Variants of a minibinder against a streptococcal TetR family protein

The target is a TetR family transcriptional regulator C-terminal domain-containing protein from Streptococcus.

Target sequence: MFQIELREQVTDNLEYISGYQLLQELLHYFSINKHFYIQLFKVVNQNDFSSYFQTYCQQLVIKIVKEYHSRPFDSETEYKLFINYHSQAIAGTIKQSLTLSDQDYQKQALLLIQLIKKNIEN

Starting minibinder, the first reference: SSAAAKAALLEQLKRFARTFHRRFIALIRENAEDDGEDEDDVEELEAKLDRFFKSILEQPERPGYAQ

Predicted complex (target, then binder):
Amino acid sequence: MFQIELREQVTDNLEYISGYQLLQELLHYFSINKHFYIQLFKVVNQNDFSSYFQTYCQQLVIKIVKEYHSRPFDSETEYKLFINYHSQAIAGTIKQSLTLSDQDYQKQALLLIQLIKKNIEN
Amino acid sequence: SSAAAKAALLEQLKRFARTFHRRFIALIRENAEDDGEDEDDVEELEAKLDRFFKSILEQPERPGYAQ
């Protein structure tokens, strides 16, 4: 029973979803209770939520770059710096947005997606 | 406003966290497959993230455990 249930859950996530759709889902999840996530970021230990979230943003940027980045990178070093720079900017911006009102959060979330498109799709 | 309403919200947040984590692992695997990354390095990252996620799920109903 557990194996069947686990397999079904895994296979249900095999459908293609775009990096921007993942970002939209992330921003929606945070909007459900921004205060809860603010508190989650305050938990400080060797495996804190900030580090977990930063890694997610890194993987998200990698996916978006694969999907939409049109120019070639000059080197592996440039590629890794690009990924790291944008992932930190996105993670920091989302974390900071959690202190906004619900109305301001929704406005900034939309603008953030547009900003990411401009910065990464060049 | 009731204790039942707070418990329902916490369960909703836990359900979102599980969905988010599963998408995260799937994303790591998708990216690694496309890049041809070392399978052992990917498994090590996944294990680290699984341990972190499990530590969050075992926390008290509120984040006050780590206050």

All structures and binding effects described here come from prediction, not measurement.

The first mutant changes binder Phe20 to Tyr and Ala66 to Val. Phe20, in the first helix, rests against target Leu26, Tyr52 and Tyr56, while Ala66 has no stable contact. Against the reference, predicted binding is worse. The binder shifts and Tyr20 keeps only target Tyr56, suggesting that a hydroxyl fits poorly in this hydrophobic patch.

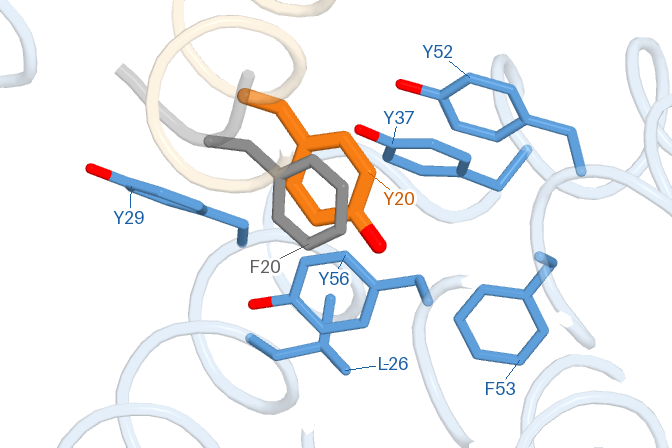
Phe20 to Tyr, with the old side chain gray, the new one orange, and target residues including Leu26, Tyr52 and Tyr56 blue. These views use one predicted model apiece and draw its polar contacts as dashes; the discussion ignores those that don't recur across predictions.

Arg23 to Glu is paired with Asn31 to Val, both in the first helix. Arg23 forms a salt bridge with target Glu25, and Asn31 hydrogen-bonds to the side chain and backbone of target Gln59. Together, the edits appear to strongly disfavor modelled binding. The binder cannot be placed reliably, but charge repulsion and lost hydrogen bonds are plausible causes.

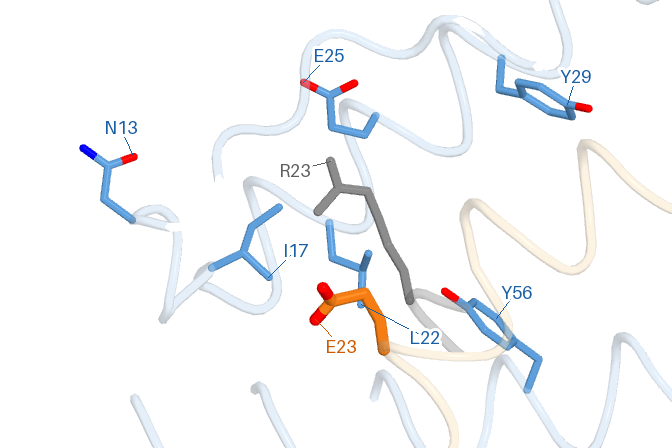
Arg23 to Glu, with target Leu22, Glu25 and Tyr29.

Arg23 to Lys and Glu30 to Asp shorten the side chains that pair with target Glu25 and Lys63. Compared with the reference, they produce looser predicted binding. In a shifted pose, Lys23 keeps its salt bridge, but Asp30 only grazes target Lys66. Reach may matter as well as charge.

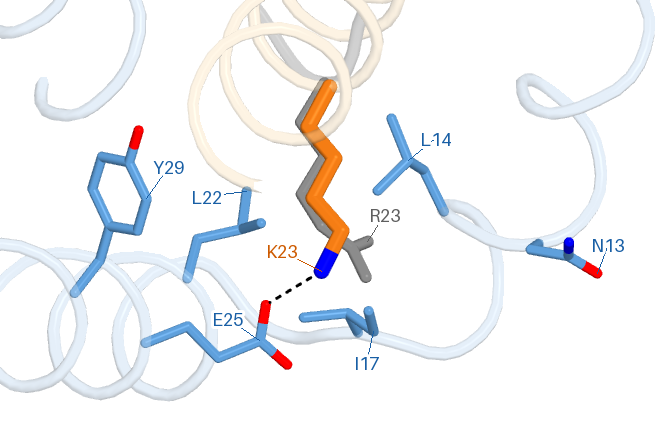
Arg23 to Lys, with target Leu22, Glu25 and Tyr29.

Phe20 to Tyr now comes alone, altering the ring that meets target Leu26, Tyr52 and Tyr56. Given this edit, binding is expected to be greatly diminished. The binder moves, and Tyr20 trades those partners for target Tyr29, probably because its hydroxyl is costly to bury.

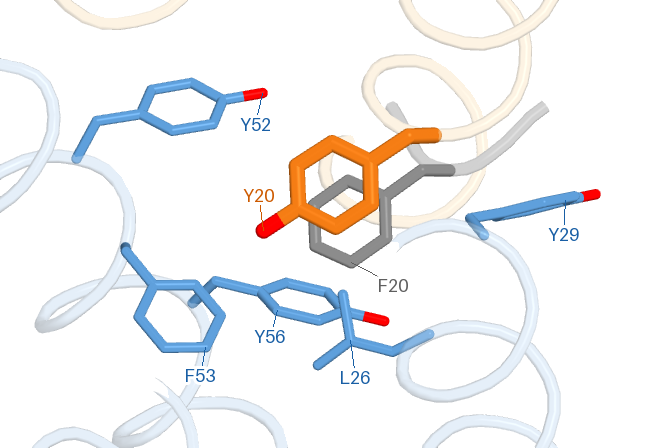
Phe20 to Tyr, with target Leu26, Tyr29, Tyr52 and Tyr56.

Another mutant combines Phe20 to Tyr, at that same patch, with Arg22 to Thr, where the arginine has no lasting target contact. Its predicted affinity is lower than the reference's. Tyr20 settles against target Leu26 and Tyr29, and binder Asp35 loses its salt bridge as the pose changes. The contacts do not explain why both paired Tyr20 mutants suffer less than the single one.

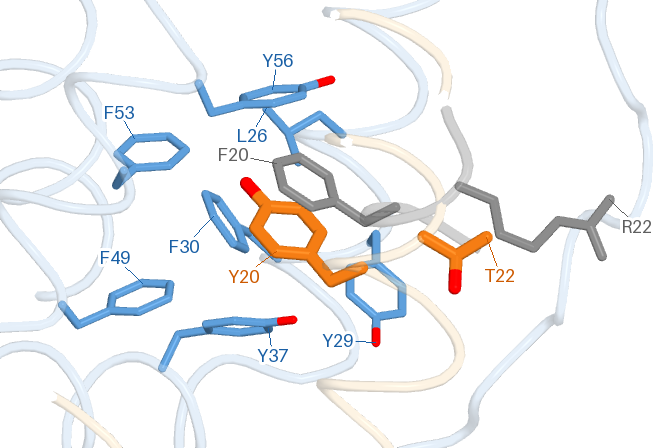
Phe20 to Tyr and Arg22 to Thr, with target Leu26, Tyr29 and Tyr56.

Arg23 to Ala and Asp35 to Glu replace the salt-bridge partners of target Glu25 and Lys66. If the binder takes on both, its engagement is predicted to be impaired. Both bridges give way to glancing contacts, so either edit could be responsible.

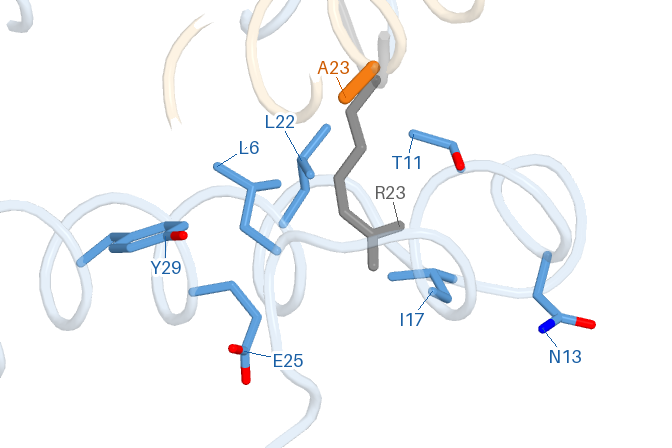
Arg23 to Ala, with target Thr11, Leu22 and Glu25.

Phe24 to Trp and Leu27 to Gln alter neighboring turns of the first helix. Phe24 lies against target Tyr52, Thr55 and Tyr56, and Leu27 against target Leu22, Tyr56, Gln59 and Lys63. Taken together, they appear to disfavor computed binding severely. No dependable placement emerges. Tryptophan may be too bulky here, or glutamine too polar.

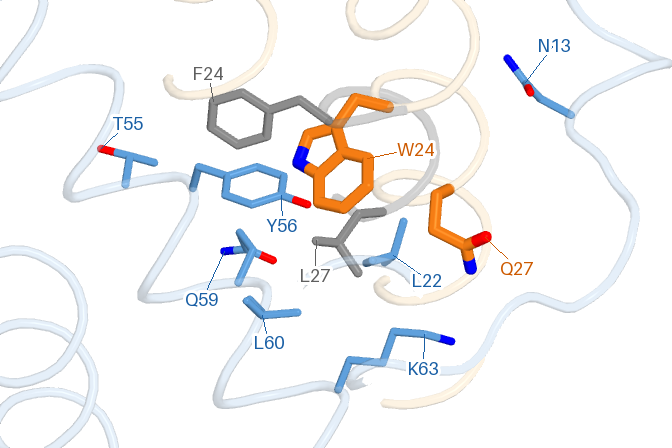
Phe24 to Trp and Leu27 to Gln laid onto the reference pose, with target Leu22, Thr55, Tyr56 and Gln59.

Pro63 to Ile changes a second-helix residue that only brushes target Gln39 and Val43. Compared with the reference, it produces tighter predicted binding. The pose adjusts, Ile63 reaches target Leu40, and binder Arg23 gains contact with target Leu22. A larger hydrophobic side chain probably helps, and removing proline may steady the helix. This mutant becomes the reference.

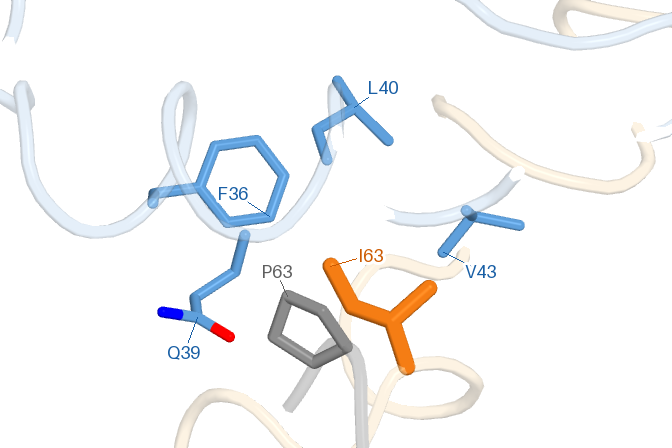
Pro63 to Ile, with target Phe36, Gln39, Leu40 and Val43.

Phe24 to Asn and Asn31 to Tyr replace the ring beside target Tyr52, Thr55 and Tyr56 and the amide bonded to target Gln59. Given these edits, expected binding is sharply diminished. Asn24 keeps only target Tyr56. Tyr31 lies along target Ile62, Lys63 and Lys66 without the hydrogen bonds to Gln59. The binder shifts, and the contacts it gains apparently cannot make up for those lost.

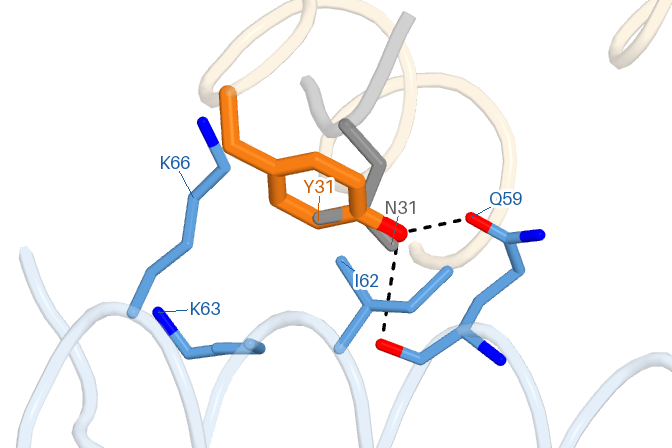
Asn31 to Tyr, with target Gln59, Ile62, Lys63 and Lys66.

Ile28 to Val trims a first-helix residue that leans on target Gln59. The mutant's computed affinity is lower than the reference's. Val28 touches the same residue, so the contacts offer no clear explanation.

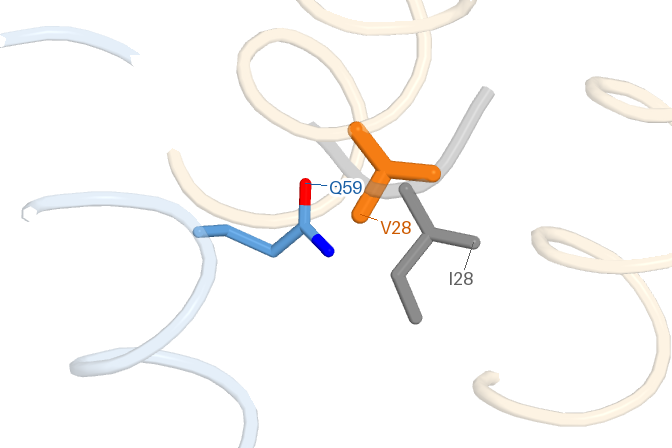
Ile28 to Val, with target Gln59.

Phe16 to Arg and Pro60 to Tyr place an edit in each helix. Phe16 now only skims target Tyr37, and Pro60 has no settled contact. With both edits, predicted engagement is enhanced. In a shifted pose, Arg16 lies along target Tyr29 and Ile32, hydrogen-bonding to the Tyr29 backbone and to Tyr37. Tyr60 covers target Phe36 and Leu40. Either the polar bonds or the hydrophobic cover could account for the gain, and both edits enter the reference.

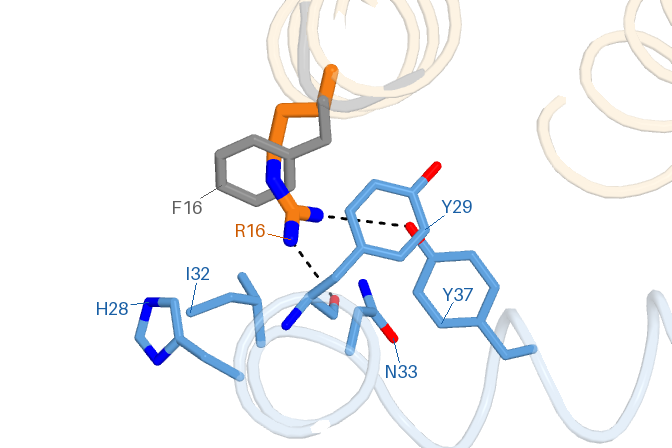
Phe16 to Arg, with target Tyr29, Ile32 and Tyr37.

Ile28 to Val returns alongside Gly64 to Val. Ile28 contacts target Gln59, while Gly64 hardly reaches target Phe36. As a pair, the edits appear to favor modelled binding. Val28 keeps its partner, and Val64 sits against the target's Phe36 ring. Since Val28 alone lost ground on the previous reference, the added hydrophobic contact at position 64 is the likelier cause. Both edits are carried forward.

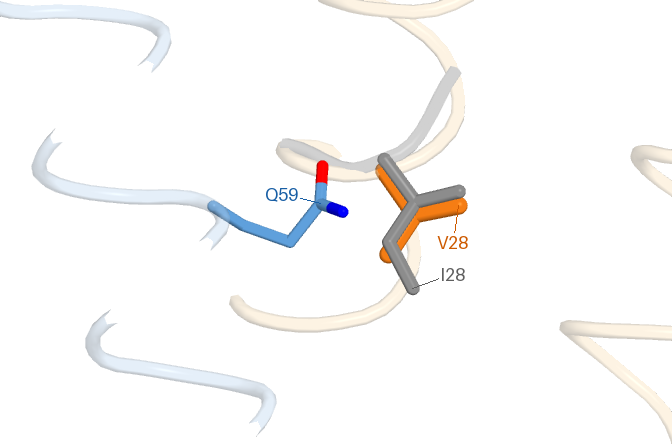
Ile28 to Val, beside target Gln59.

Ala17 to Leu comes with Phe52 to Tyr. Ala17 grazes target Tyr29, and Phe52, in the second helix, meets target Asn47, Ser51 and Tyr52. The edits produce predicted binding about equivalent to the reference's. Leu17 makes only light contacts. The new tyrosine hydrogen-bonds to the backbone of target Gln46, but binder Phe53 loses its contact with target Tyr52, perhaps offsetting this. Neither edit is kept.

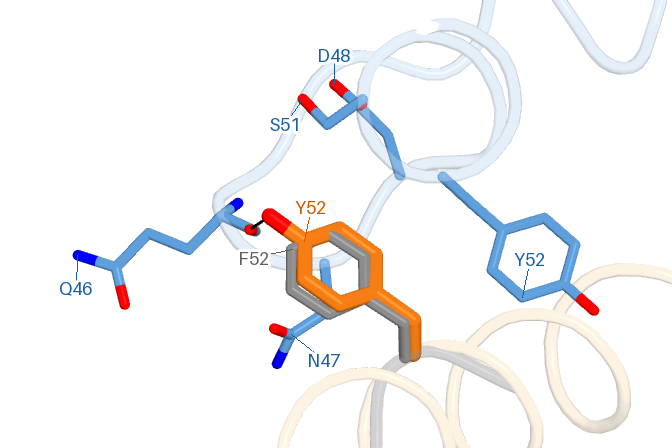
Binder Phe52 to Tyr, with target Gln46, Asn47, Ser51 and Tyr52.

Ile63 to Val and Gln67 to Met alter the binder's C-terminal end. Ile63 contacts target Phe36, Gln39 and Leu40, and Gln67 brushes target His35 and Phe36. Given these edits, binding is expected to be essentially unaltered. Val63 keeps the same partners, and Met67 makes fuller contact, possibly too peripheral to matter. The reference stands.

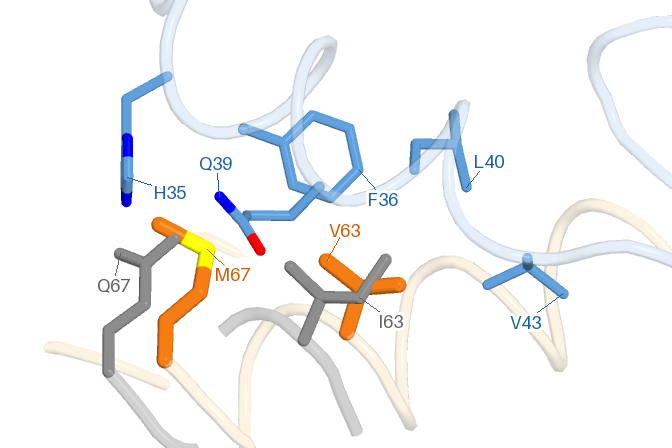
Ile63 to Val and Gln67 to Met, with target His35, Phe36, Gln39 and Leu40.

Phe24 to Asn is next paired with Val28 to Gln. Phe24 rests on target Tyr52, Thr55 and Tyr56, and Val28 on target Gln59. Predicted affinity is far lower than the reference's. Gln28 keeps its partner, while Asn24 touches target Tyr56 and hydrogen-bonds to target Tyr52. As both Asn24 mutants fare badly, a small amide probably cannot replace the buried ring, though neither isolates that edit.

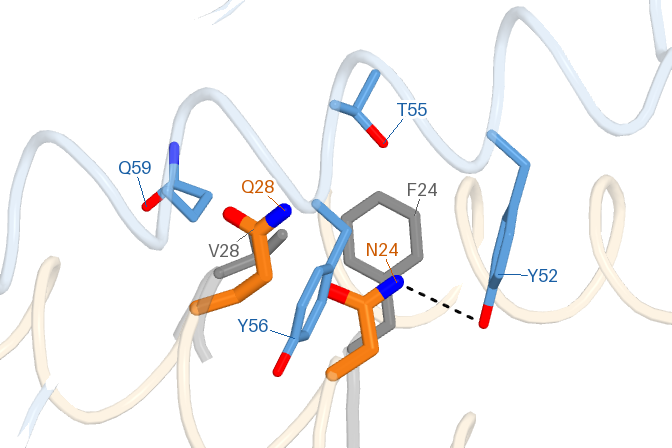
Phe24 to Asn and Val28 to Gln, with target Tyr52, Thr55, Tyr56 and Gln59.

Leu27 to Met accompanies Asp34 to Gln. Leu27 sits among target Leu22, Tyr56, Gln59 and Lys63, and Asp34 forms a salt bridge with target Lys66. If the binder takes on both, predicted engagement is roughly preserved. Met27 exchanges target Leu22 for Leu60, and Gln34 touches Lys66 without the bridge. Methionine remains hydrophobic, and binder Asp35 may supply enough charge. The reference is unchanged.

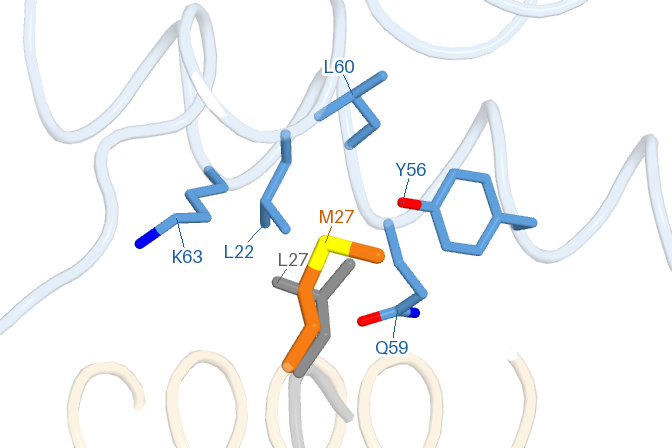
Leu27 to Met, with target Leu22, Tyr56, Leu60 and Lys63.

Phe53 to Leu and Ser55 to Glu lie in the second helix, where Phe53 meets target Tyr52 and Ser55 skims target loop residues Asn45 and Asn47. Against the reference, computed binding is about equivalent. Leu53 largely loses its contact while Glu55 hydrogen-bonds to target Asn47, so small effects may cancel. Neither edit is retained.

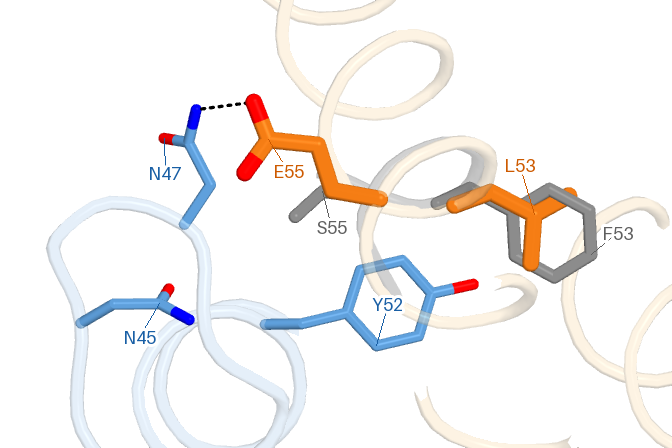
Ser55 to Glu and Phe53 to Leu, with target Asn45, Asn47 and Tyr52.

Leu9 to Phe is combined with Glu30 to Tyr. Leu9 grazes target Asn33, and Glu30 pairs with target Lys63 while lying near the like-charged target Glu67. Together, the edits appear about neutral for modelled binding. Phe9 rests on target Asn33, and Tyr30 on target Leu14, Glu15 and Lys63. New packing and relief from repulsion may balance the lost salt bridge. The edits are not kept.

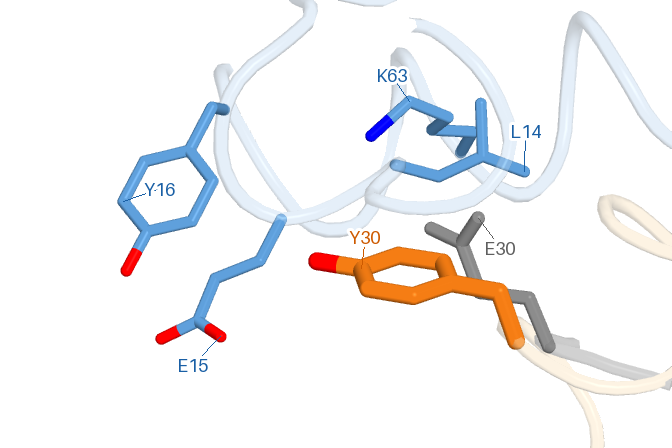
Glu30 to Tyr, with target Leu14, Glu15 and Lys63.

The best design carries Phe16 to Arg, Ile28 to Val, Pro60 to Tyr, Pro63 to Ile and Gly64 to Val, and is predicted to bind far better than the start.

Final sequence: SSAAAKAALLEQLKRRARTFHRRFIALVRENAEDDGEDEDDVEELEAKLDRFFKSILEQYERIVYAQ

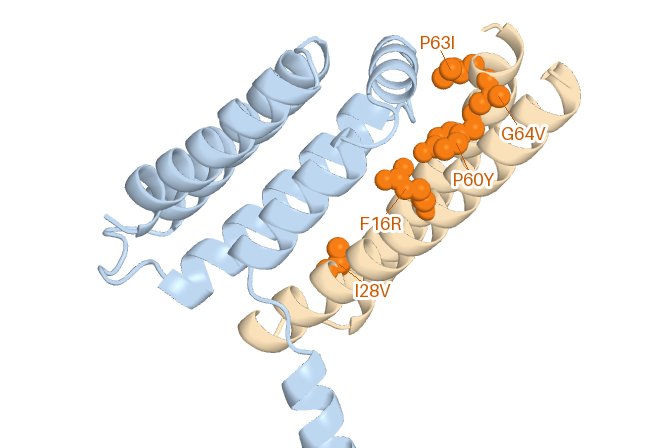
The whole final complex, with the target pale blue, the binder pale orange and the side chains that differ from the start as orange spheres.

The predictions favor a first helix with a hydrophobic center: phenylalanines at binder positions 20 and 24 against target Tyr52 and Tyr56, and leucine or methionine at 27. Around it they favor polar partners, with binder Arg16 at target Tyr29 and Tyr37, Arg23 at target Glu25, Asn31 at target Gln59 and Asp35 at target Lys66. On the second helix, they favor aromatic or branched hydrophobic side chains at 60, 63 and 64, in place of proline and glycine, to cover target Phe36 and Leu40.

Binder positions 9, 17, 30, 34, 52, 53, 55 and 67 tolerate some change. The predictions argue directly against tyrosine at 20 and against valine at 28 on its own. Less certainly, since the evidence comes from paired edits, they disfavor asparagine or tryptophan at 24, glutamine at 27, aspartate at 30, and replacing Arg23, Asn31 or Asp35.